# Molecular recognition of HPr by a nanobody

The target is the phosphocarrier protein HPr from Blastopirellula marina.

Target sequence: MGGGRRRTYRRIDSAPRRLNRNLSVGEMTHQHATRRIVIKNQQGLHARPADAFVKLANQFQANVEIERDTLRVSGKSILDLLTLVAEQGVQLTIIADGPDAEAAADALAALVDTFVEEDEQPDTQPD

Starting nanobody, numbered sequentially along the chain: QVQLQESGGGLVQPGGSLRLSCAASGSVFRIFFMGWYRQVPGKERELVATINRGGRSFFADSARGRFTISRGNAKNTVYLQMNNLKPEDTAVYYCWSFTLSWESYNTWGQGTQVTVSS

The two are predicted to dock like this:
């Protein structure tokens, strides 16, 4: 992440998106959203909750990244998420950019809050 | 499995209102989110609004301030109230659900047409 990079360009007050991407003359909606979350479930961000996270993230057009300390990975890749080794208590930041970024960040943060309940439901629950 | 059925679409003049409904059936207890997407021919499907199990909702910028999303009493039906409609809102609107299940995360309805035209 370089310090000289322009995320907003010389647009009004929000800026970042239109001039640096697919050119569009009409209005373009573009959101940037972040959510700080804490992994609260005992087993952490293991394969099952990571899969749910990826499946939800892929429903949004926004780019989604997850940051732990200096490591930033794609929130739409289960292998990337698992590399975070996010155990109980780990703080993460959800970073979303795109036309539905606020909805994406909110939905994903809400999903993370359910991970405590998921650990409490045994795998024997029938489909 | 979850099945979704939309209704309420139609033709309306600019500035008008419509209320869309989505009824869910089947394994509805597994639904974590429900919401609405829309698609204009030739473009990607885009989010309009979501509502989670606890009733918290979120909106894409294009819908903010004009649309509201709510659940029915049994939580198996979701409504999208669309006010101050503009021609740009013309699209097929799809109900969507997300479940916490290894076998099936996403379910889509068949869509209902909304046309905003003079």
């Amino acid at each position: 992440m370089g310090g000289g990079r322009r995320r907003t360009y010389r647009r009004i007050d929000s800026a970042p998106r239109r001039l640096n991407r697919n050119l569009s003359v009409g209005e373009m909606t573009h959101q940037h959203a972040t959510r700080r979350i804490v992994i609260k479930n005992q087993q952490g961000l293991h394969a099952r909750p990571a899969d749910a996270f990826v499946k939800l993230a892929n429903q949004f057009q926004a780019n989604v990244e997850i940051e732990r300390d200096t490591l930033r990975v794609s929130g739409k890749s289960i292998l990337d998420l698992l590399t975070l080794v996010a155990e109980q208590g780990v703080q993460l930041t959800i970073i979303a950019d795109g036309p539905d970024a606020e909805a994406a960040a909110d939905a994903l943060a809400a999903l993370v809050d359910t991970f405590v309940e998921e650990d409490e439901q045994p795998d024997t629950q029938p489909d | 499995q979850v099945q979704l059925q939309e209704s309420g679409g139609g033709l309306v003049q600019p500035g008008g209102s419509l209320r869309l409904s989505c009824a869910a059936s089947g394994s509805v207890f597994r639904i974590f989110f429900m919401g609405w997407y829309r698609q204009v021919p030739g473009k990607e499907r885009e989010l309009v609004a979501t509502i989670n199990r606890g009733g918290r909702s979120f909106f894409a910028d294009s819908a903010r301030g004009r649309f509201t999303i709510s659940r029915g009493n049994a939580k198996n039906t979701v409504y999208l109230q669309m006010n101050n409609l503009k021609p740009e809102d013309t699209a097929v609107y799809y109900c969507w659900s997300f479940t916490l299940s290894w076998e099936s995360y996403n379910t889509w309805g068949q869509g209902t047409q909304v046309t905003v035209s003079s």

The structures described here are predictions, and every binding outcome is computed from them rather than measured.

## The rim and the helical face

Against HPr, the p.Arg30His mutant is predicted to bind about as well as the starting design, which serves as the current lead. In binder CDR1, Arg30 forms a salt bridge with target Asp127, at the very end of the chain. Histidine is shorter and mostly uncharged, and only grazes target Gln125, while binder Leu100 gains a contact with target Leu111. The salt bridge appears dispensable, as is common for exposed ion pairs. The substitution is not kept.

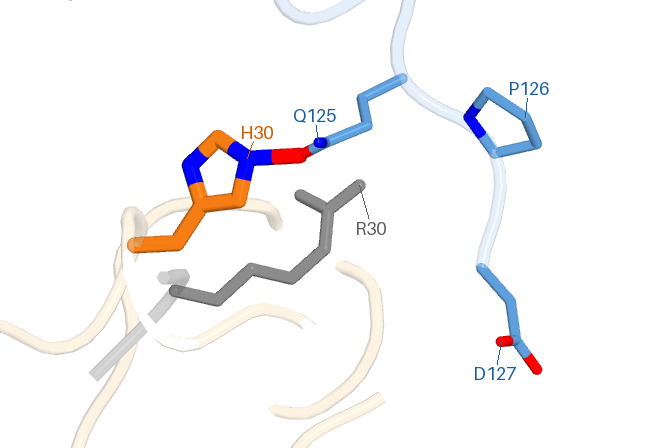
The p.Arg30His substitution near target Gln125, Pro126 and Asp127, with the old side chain in gray, the new one in orange and target residues in blue. The close-ups each come from a single predicted structure, whose polar contacts are dashed; some don't hold up in repeat predictions, and the text doesn't count them.

With p.Asn106Gly, predicted affinity falls far below that of the current lead. Binder Asn106, in CDR3, rests against target Gln59, and the glycine mutant yields no reliable model of the complex. Glycine removes the side chain and frees the backbone, so the cost could come from the lost contact, a looser loop or both. Asn106 stays.

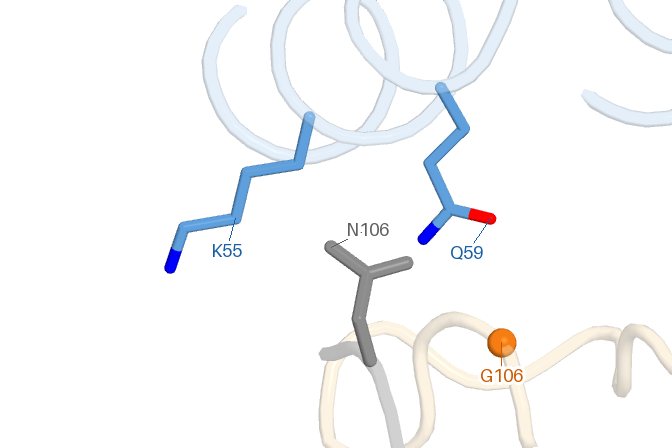
The p.Asn106Gly substitution with target Lys55 and Gln59.

Given p.Phe58Met + p.Phe98Leu, the mutant is expected to fall short of the current lead. Binder Phe58, in CDR2, lies across target Glu102, Ala103 and Asp106, while binder Phe98, in CDR3, covers Lys55 and Leu56 on another target helix. The mutant cannot be placed on HPr with confidence. Both replacements remain hydrophobic, which suggests that a flat ring matters at one site or both. Neither is adopted.

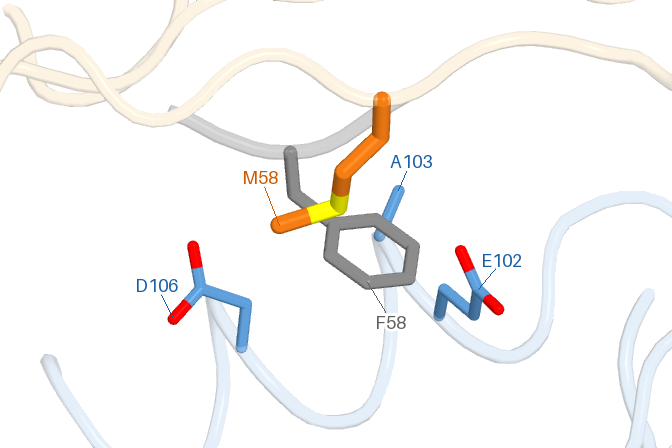
The p.Phe58Met substitution with target Glu102, Ala103 and Asp106.

## The CDR2 loop

The predicted effect of p.Gly54Leu is to strengthen binding. Neither glycine nor leucine at this CDR2 position holds a steady contact with HPr. Elsewhere, binder Leu100 gains packing against target Leu111, and binder Arg56 loses its salt bridge to target Asp106. Leucine may restrict the shape of the loop, but the contacts give no clear explanation. This mutant becomes the current lead.

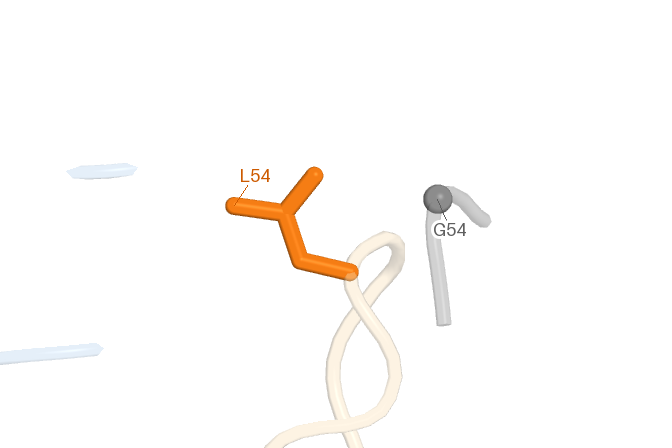
The p.Gly54Leu substitution, with no target residue near enough to be drawn.

The p.Arg53Phe mutant is modelled as a much poorer binder than the current lead. Binder Arg53 only brushes target Glu117, yet with phenylalanine no dependable binding arrangement emerges. So faint a contact hardly accounts for the loss. A positive charge may suit this acidic part of HPr, or the ring may disturb CDR2. Arg53 is retained.

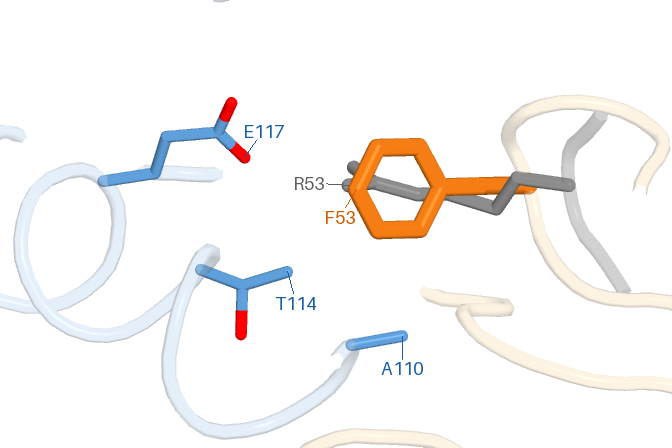
The p.Arg53Phe substitution with target Ala110, Thr114 and Glu117.

## CDR3 across the target helices

With p.Phe98Tyr, predicted affinity stays near that of the current lead. Binder Phe98 packs against target Lys55 and Leu56. Tyrosine keeps the Leu56 contact and hydrogen-bonds to the backbone of target Ala52. Binder Asn106 also gains a hydrogen bond to the backbone of target Lys55, while binder Tyr105 stops packing against target Asp51. The site evidently has room for a hydroxyl, but the new bonds may only repay the cost of taking polar groups out of water. The lead is unchanged.

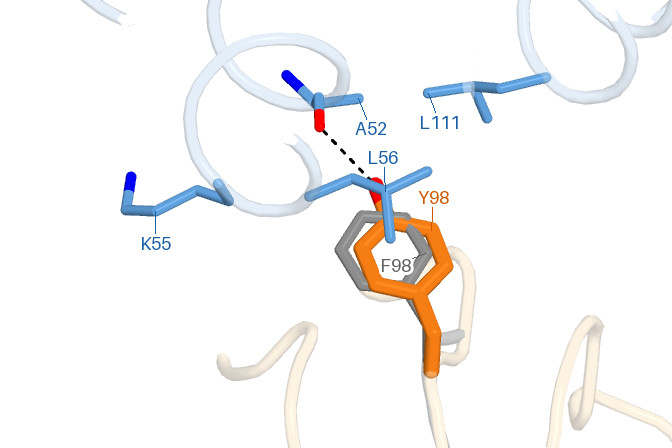
The p.Phe98Tyr substitution with target Ala52, Lys55, Leu56 and Leu111.

Carrying p.Trp96Ala + p.Leu100Phe, the nanobody is expected to bind far more weakly than the current lead. Binder Trp96 covers target Leu56 and Gln59, and binder Leu100 lies against target Leu111 and Glu118, so these CDR3 residues together engage both helices. The mutant has no trustworthy predicted fit. Alanine probably leaves a gap where the indole was, and phenylalanine may crowd the leucine's site, but the two effects cannot be separated. Both substitutions are dropped.

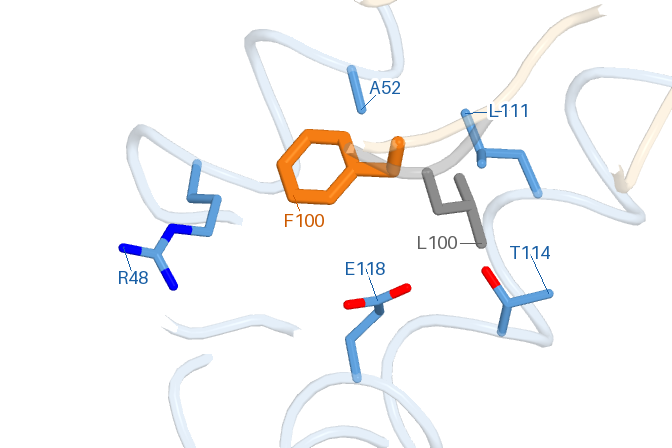
The p.Leu100Phe substitution, laid onto the earlier design's pose, with target Arg48, Ala52, Leu111, Thr114 and Glu118.

The computed effect of p.Glu103Ala + p.Tyr105Leu is to weaken binding greatly. Binder Glu103 has no lasting contact with HPr, whereas binder Tyr105 hydrogen-bonds to target Asp51 and packs against Asp51, Ala52 and Lys55. The position of the mutant on HPr is uncertain. Leucine offers neither a ring nor a hydroxyl, making it the likelier cause, although Glu103 could help shape CDR3. The current lead keeps both original residues.

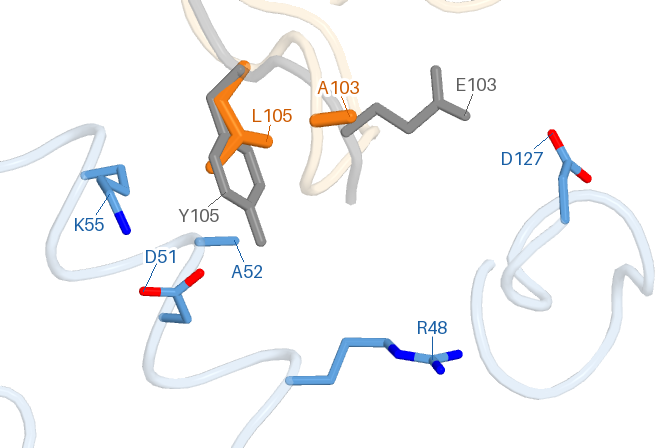
The p.Glu103Ala + p.Tyr105Leu substitutions, laid onto the earlier design's pose, with target Arg48, Asp51, Ala52, Lys55 and Asp127.

## Around target Leu56 and Ala107

Toward HPr, the p.Phe33Tyr mutant is predicted to be a much better binder than the current lead. Binder Phe33, in CDR1, packs against target Leu56, Ala107 and Ala110. Tyrosine keeps the Ala107 contact and hydrogen-bonds to target Asp106. A hydroxyl plausibly suits this spot, where a nonpolar patch meets a carboxylate. The gain comes even though binder Leu100 loses its packing with target Leu111, and binder Tyr105 with target Asp51. This mutant takes over as the current lead.

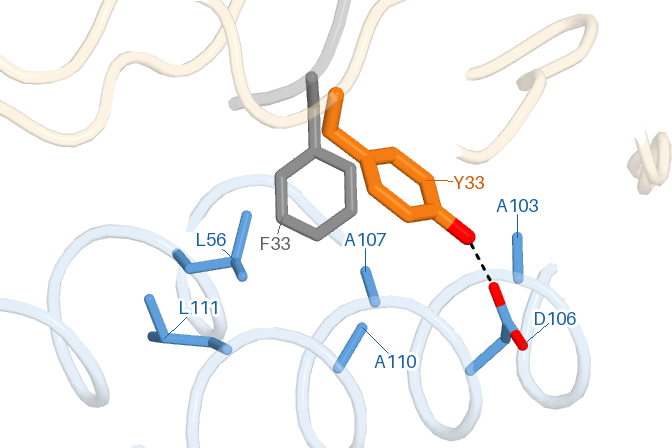
The p.Phe33Tyr substitution with target Leu56, Asp106, Ala107 and Ala110.

With p.Tyr33Leu + p.Ser104Ala, predicted affinity improves over the current lead. Binder Leu33 gives up the hydrogen bond to target Asp106 and only lightly meets target Leu56, Phe60 and Ala107. Binder position 104, in CDR3, makes no steady contact as serine or alanine, and framework Asp61 loses its packing against target Thr29. The contacts do not explain the gain, and neither substitution can be credited alone. They do show that the tyrosine's hydrogen bond is not essential in this combination. Both substitutions enter the current lead.

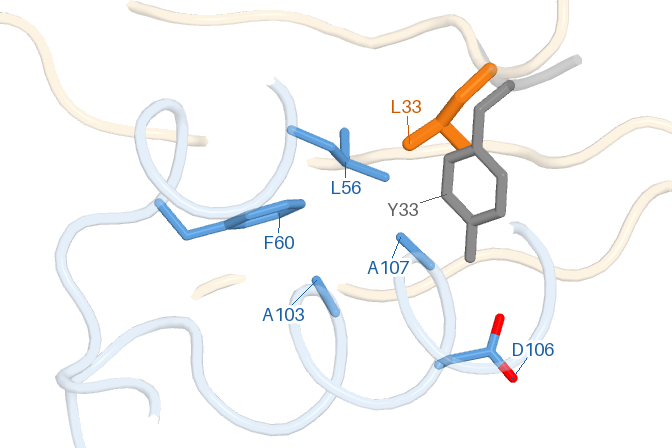
The p.Tyr33Leu substitution with target Leu56, Phe60, Asp106 and Ala107.

Given p.Phe98Glu, the mutant is expected to fall far short of the current lead. In place of the ring's packing against target Lys55 and Leu56, binder Glu98 forms a salt bridge with Lys55, and the nanobody docks differently. An ion pair is apparently a poor exchange for covering Leu56, and a carboxylate is costly to bury beside a hydrophobic side chain. Phe98 remains.

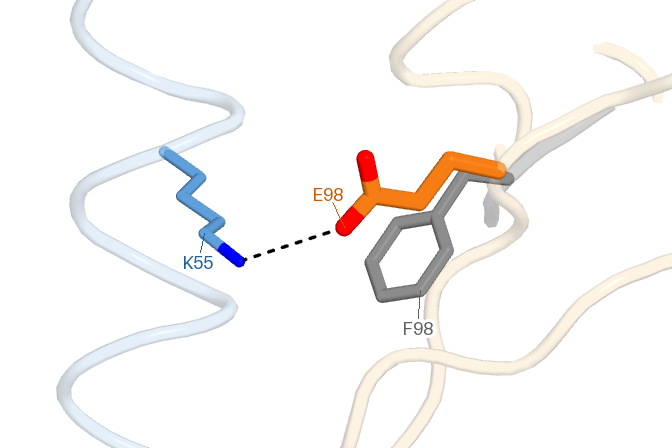
The p.Phe98Glu substitution with target Lys55, the old binder laid onto the new pose.

## CDR3 between target Arg48 and Leu56

The modelled effect of p.Asn52Ser + p.Ser101Gly is to strengthen binding. In CDR2, binder Asn52 has only a glancing contact with target Asp106, and serine has no steady one. In CDR3, binder Ser101 has no regular partner, but Gly101 hydrogen-bonds through its backbone to target Arg48. Glycine may permit a turn that presents this backbone, although the serine substitution could also contribute.

The nanobody shifts on HPr. Binder Phe32 gains packing against target Leu56, and binder Arg30 pairs with target Glu118 while approaching the like-charged Arg48. Binder Trp102 stops packing against target Arg48, and binder Tyr105 loses its hold on target Asp51 and Ala52. The double mutant becomes the current lead.

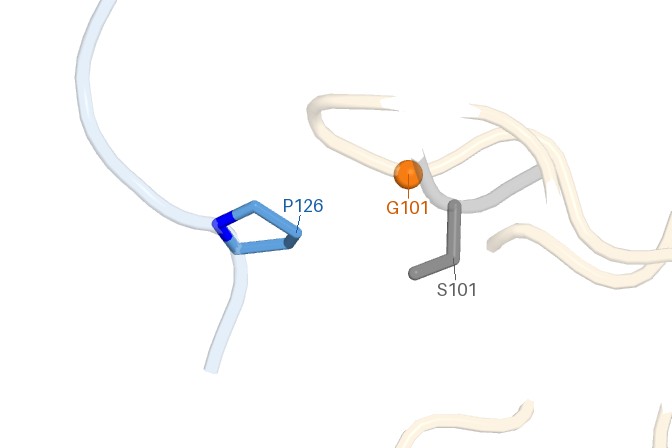
The p.Ser101Gly substitution with target Pro126.

The p.Phe98Trp + p.Gly101Tyr mutant is predicted to bind much less well than the current lead. Binder Trp98 preserves the packing against target Lys55 and Leu56 and extends it to Gln59. Binder Tyr101 loses the backbone hydrogen bond to target Arg48 and merely skims Arg48, Thr114 and Phe115. Binder Arg30 moves away from target Arg48 and Glu118, and binder Leu100 leaves target Leu111. A bulky residue at 101 may disrupt the turn, though the larger ring at 98 could also displace the loop. Neither is kept.

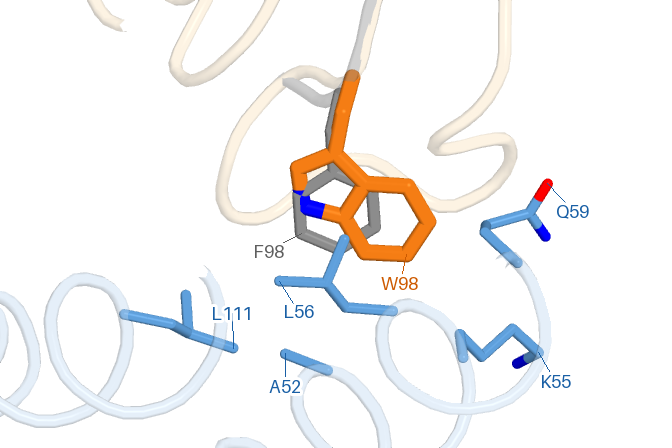
The p.Phe98Trp substitution with target Ala52, Lys55, Leu56, Gln59 and Leu111.

With p.Phe29Val + p.Phe98Tyr, computed affinity is about level with the current lead. Binder position 29, in CDR1, has no steady contact either way. Binder Tyr98 again hydrogen-bonds to the backbone of target Ala52, and packs against Lys55, Leu56 and Leu111. Framework Tyr37 gains packing against target Gln59, and binder Arg30 draws away from target Arg48. However, binder Phe32 loses target Leu56 and binder Leu100 loses target Leu111. Tyrosine seems to take over contacts from its neighbours with little net benefit, and the lead stays as it is.

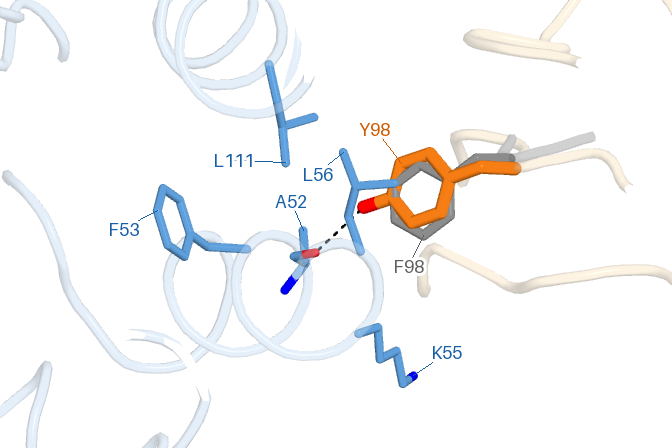
The p.Phe98Tyr substitution with target Ala52, Phe53, Lys55, Leu56 and Leu111.

## CDR1 and the flanking contacts

Carrying p.Phe32Trp + p.Phe59Gln, the nanobody is expected to bind more weakly than the current lead. Binder Phe32 spans target Leu56, Ala110, Leu111 and Thr114, and tryptophan keeps all but Leu56. In CDR2, the backbone of binder Phe59 hydrogen-bonds to target Gln31, a link absent with glutamine. The nanobody shifts, binder Arg30 parts from target Arg48 and Glu118, and framework Asp61 loses its backbone bond to target Pro99. The indole may be too large for its site, or Phe59 may help position the nearby backbone. Both phenylalanines stay.

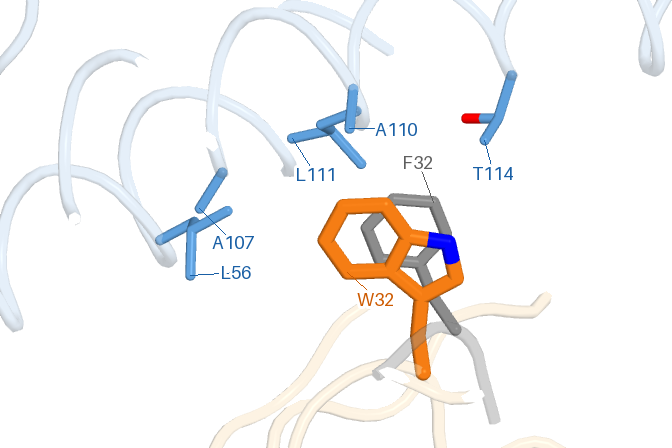
The p.Phe32Trp substitution with target Leu56, Ala107, Ala110, Leu111 and Thr114.

The predicted effect of p.Arg30Glu + p.Ala104Pro is to weaken binding. In the current lead, binder Arg30 lies near target Arg48, forms a salt bridge with Glu118 and hydrogen-bonds to Gln121. Glutamate holds none of these contacts. Binder Ala104 by now packs against target Ala52 and makes a backbone hydrogen bond to Lys55, whereas proline touches both but loses the bond. Binder Arg56 gains packing against target Asp106, and binder Leu100 loses target Glu118. Since histidine at 30 is tolerated in the starting design, the cost may reflect repulsion from Glu118, reliance on arginine after the shift, or proline's constraint on the backbone. The pair is not adopted.

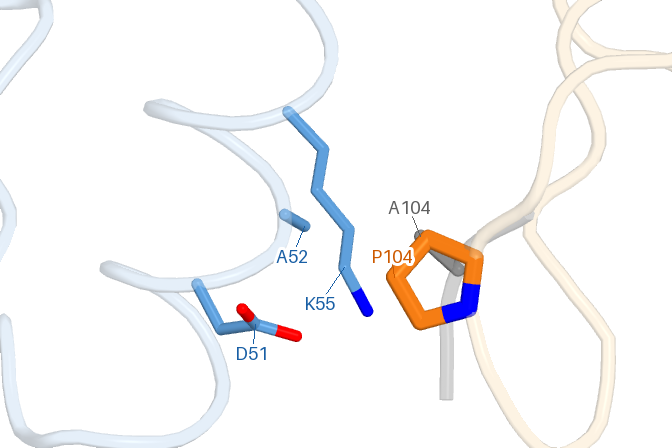
The p.Ala104Pro substitution with target Asp51, Ala52 and Lys55.

## What HPr asks of a binder

The best design overall carries p.Phe33Leu + p.Asn52Ser + p.Gly54Leu + p.Ser101Gly + p.Ser104Ala. It is predicted to bind far better than the starting nanobody, and its interface is modelled with confidence.

Final sequence: QVQLQESGGGLVQPGGSLRLSCAASGSVFRIFLMGWYRQVPGKERELVATISRLGRSFFADSARGRFTISRGNAKNTVYLQMNNLKPEDTAVYYCWSFTLGWEAYNTWGQGTQVTVSS

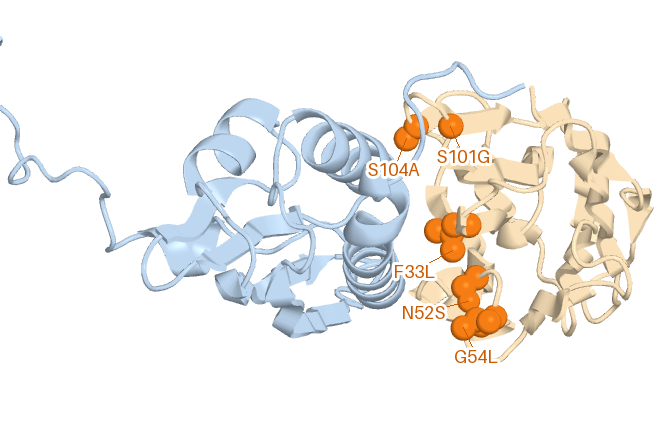
The whole final complex, with the target in pale blue, the binder in pale orange and side chains that differ from the start as orange spheres.

The predictions favor hydrophobic cover for the helical face around target Leu56, Ala110, Leu111 and Thr114, supplied by binder Phe32, Trp96, Phe98 and Leu100. Position 98 does equally well with phenylalanine or tyrosine. Binder Phe58 covers target Glu102, Ala103 and Asp106, and framework Leu47 meets target Phe60 and Asp100. At binder position 33, tyrosine outperforms phenylalanine, and leucine paired with Ala104 does better still.

Around this core, the favored design offers binder Arg30, Arg56 and Arg64 to target Glu118, Asp106 and Glu102, respectively. Framework Tyr37 and Asp61 hydrogen-bond to the target at Gln59 and around Gln31. In CDR3, the small Gly101 and Ala104 bond through their backbones to target Arg48 and Lys55, and Trp102 bonds to the Arg48 backbone and rests on the target's tail. Binder Leu54 and Arg53 are also favored, despite little direct contact.

The clearest substitutions to avoid in the binder are glutamate at 98, phenylalanine at 53 and glycine at 106, each predicted to be very costly alone. With less certainty, because the evidence comes from paired substitutions, the predictions also disfavor removing the rings at 58, 59, 96, 98 or 105, enlarging 32, 100 or 101, and placing tryptophan at 98, an acid at 30 or proline at 104.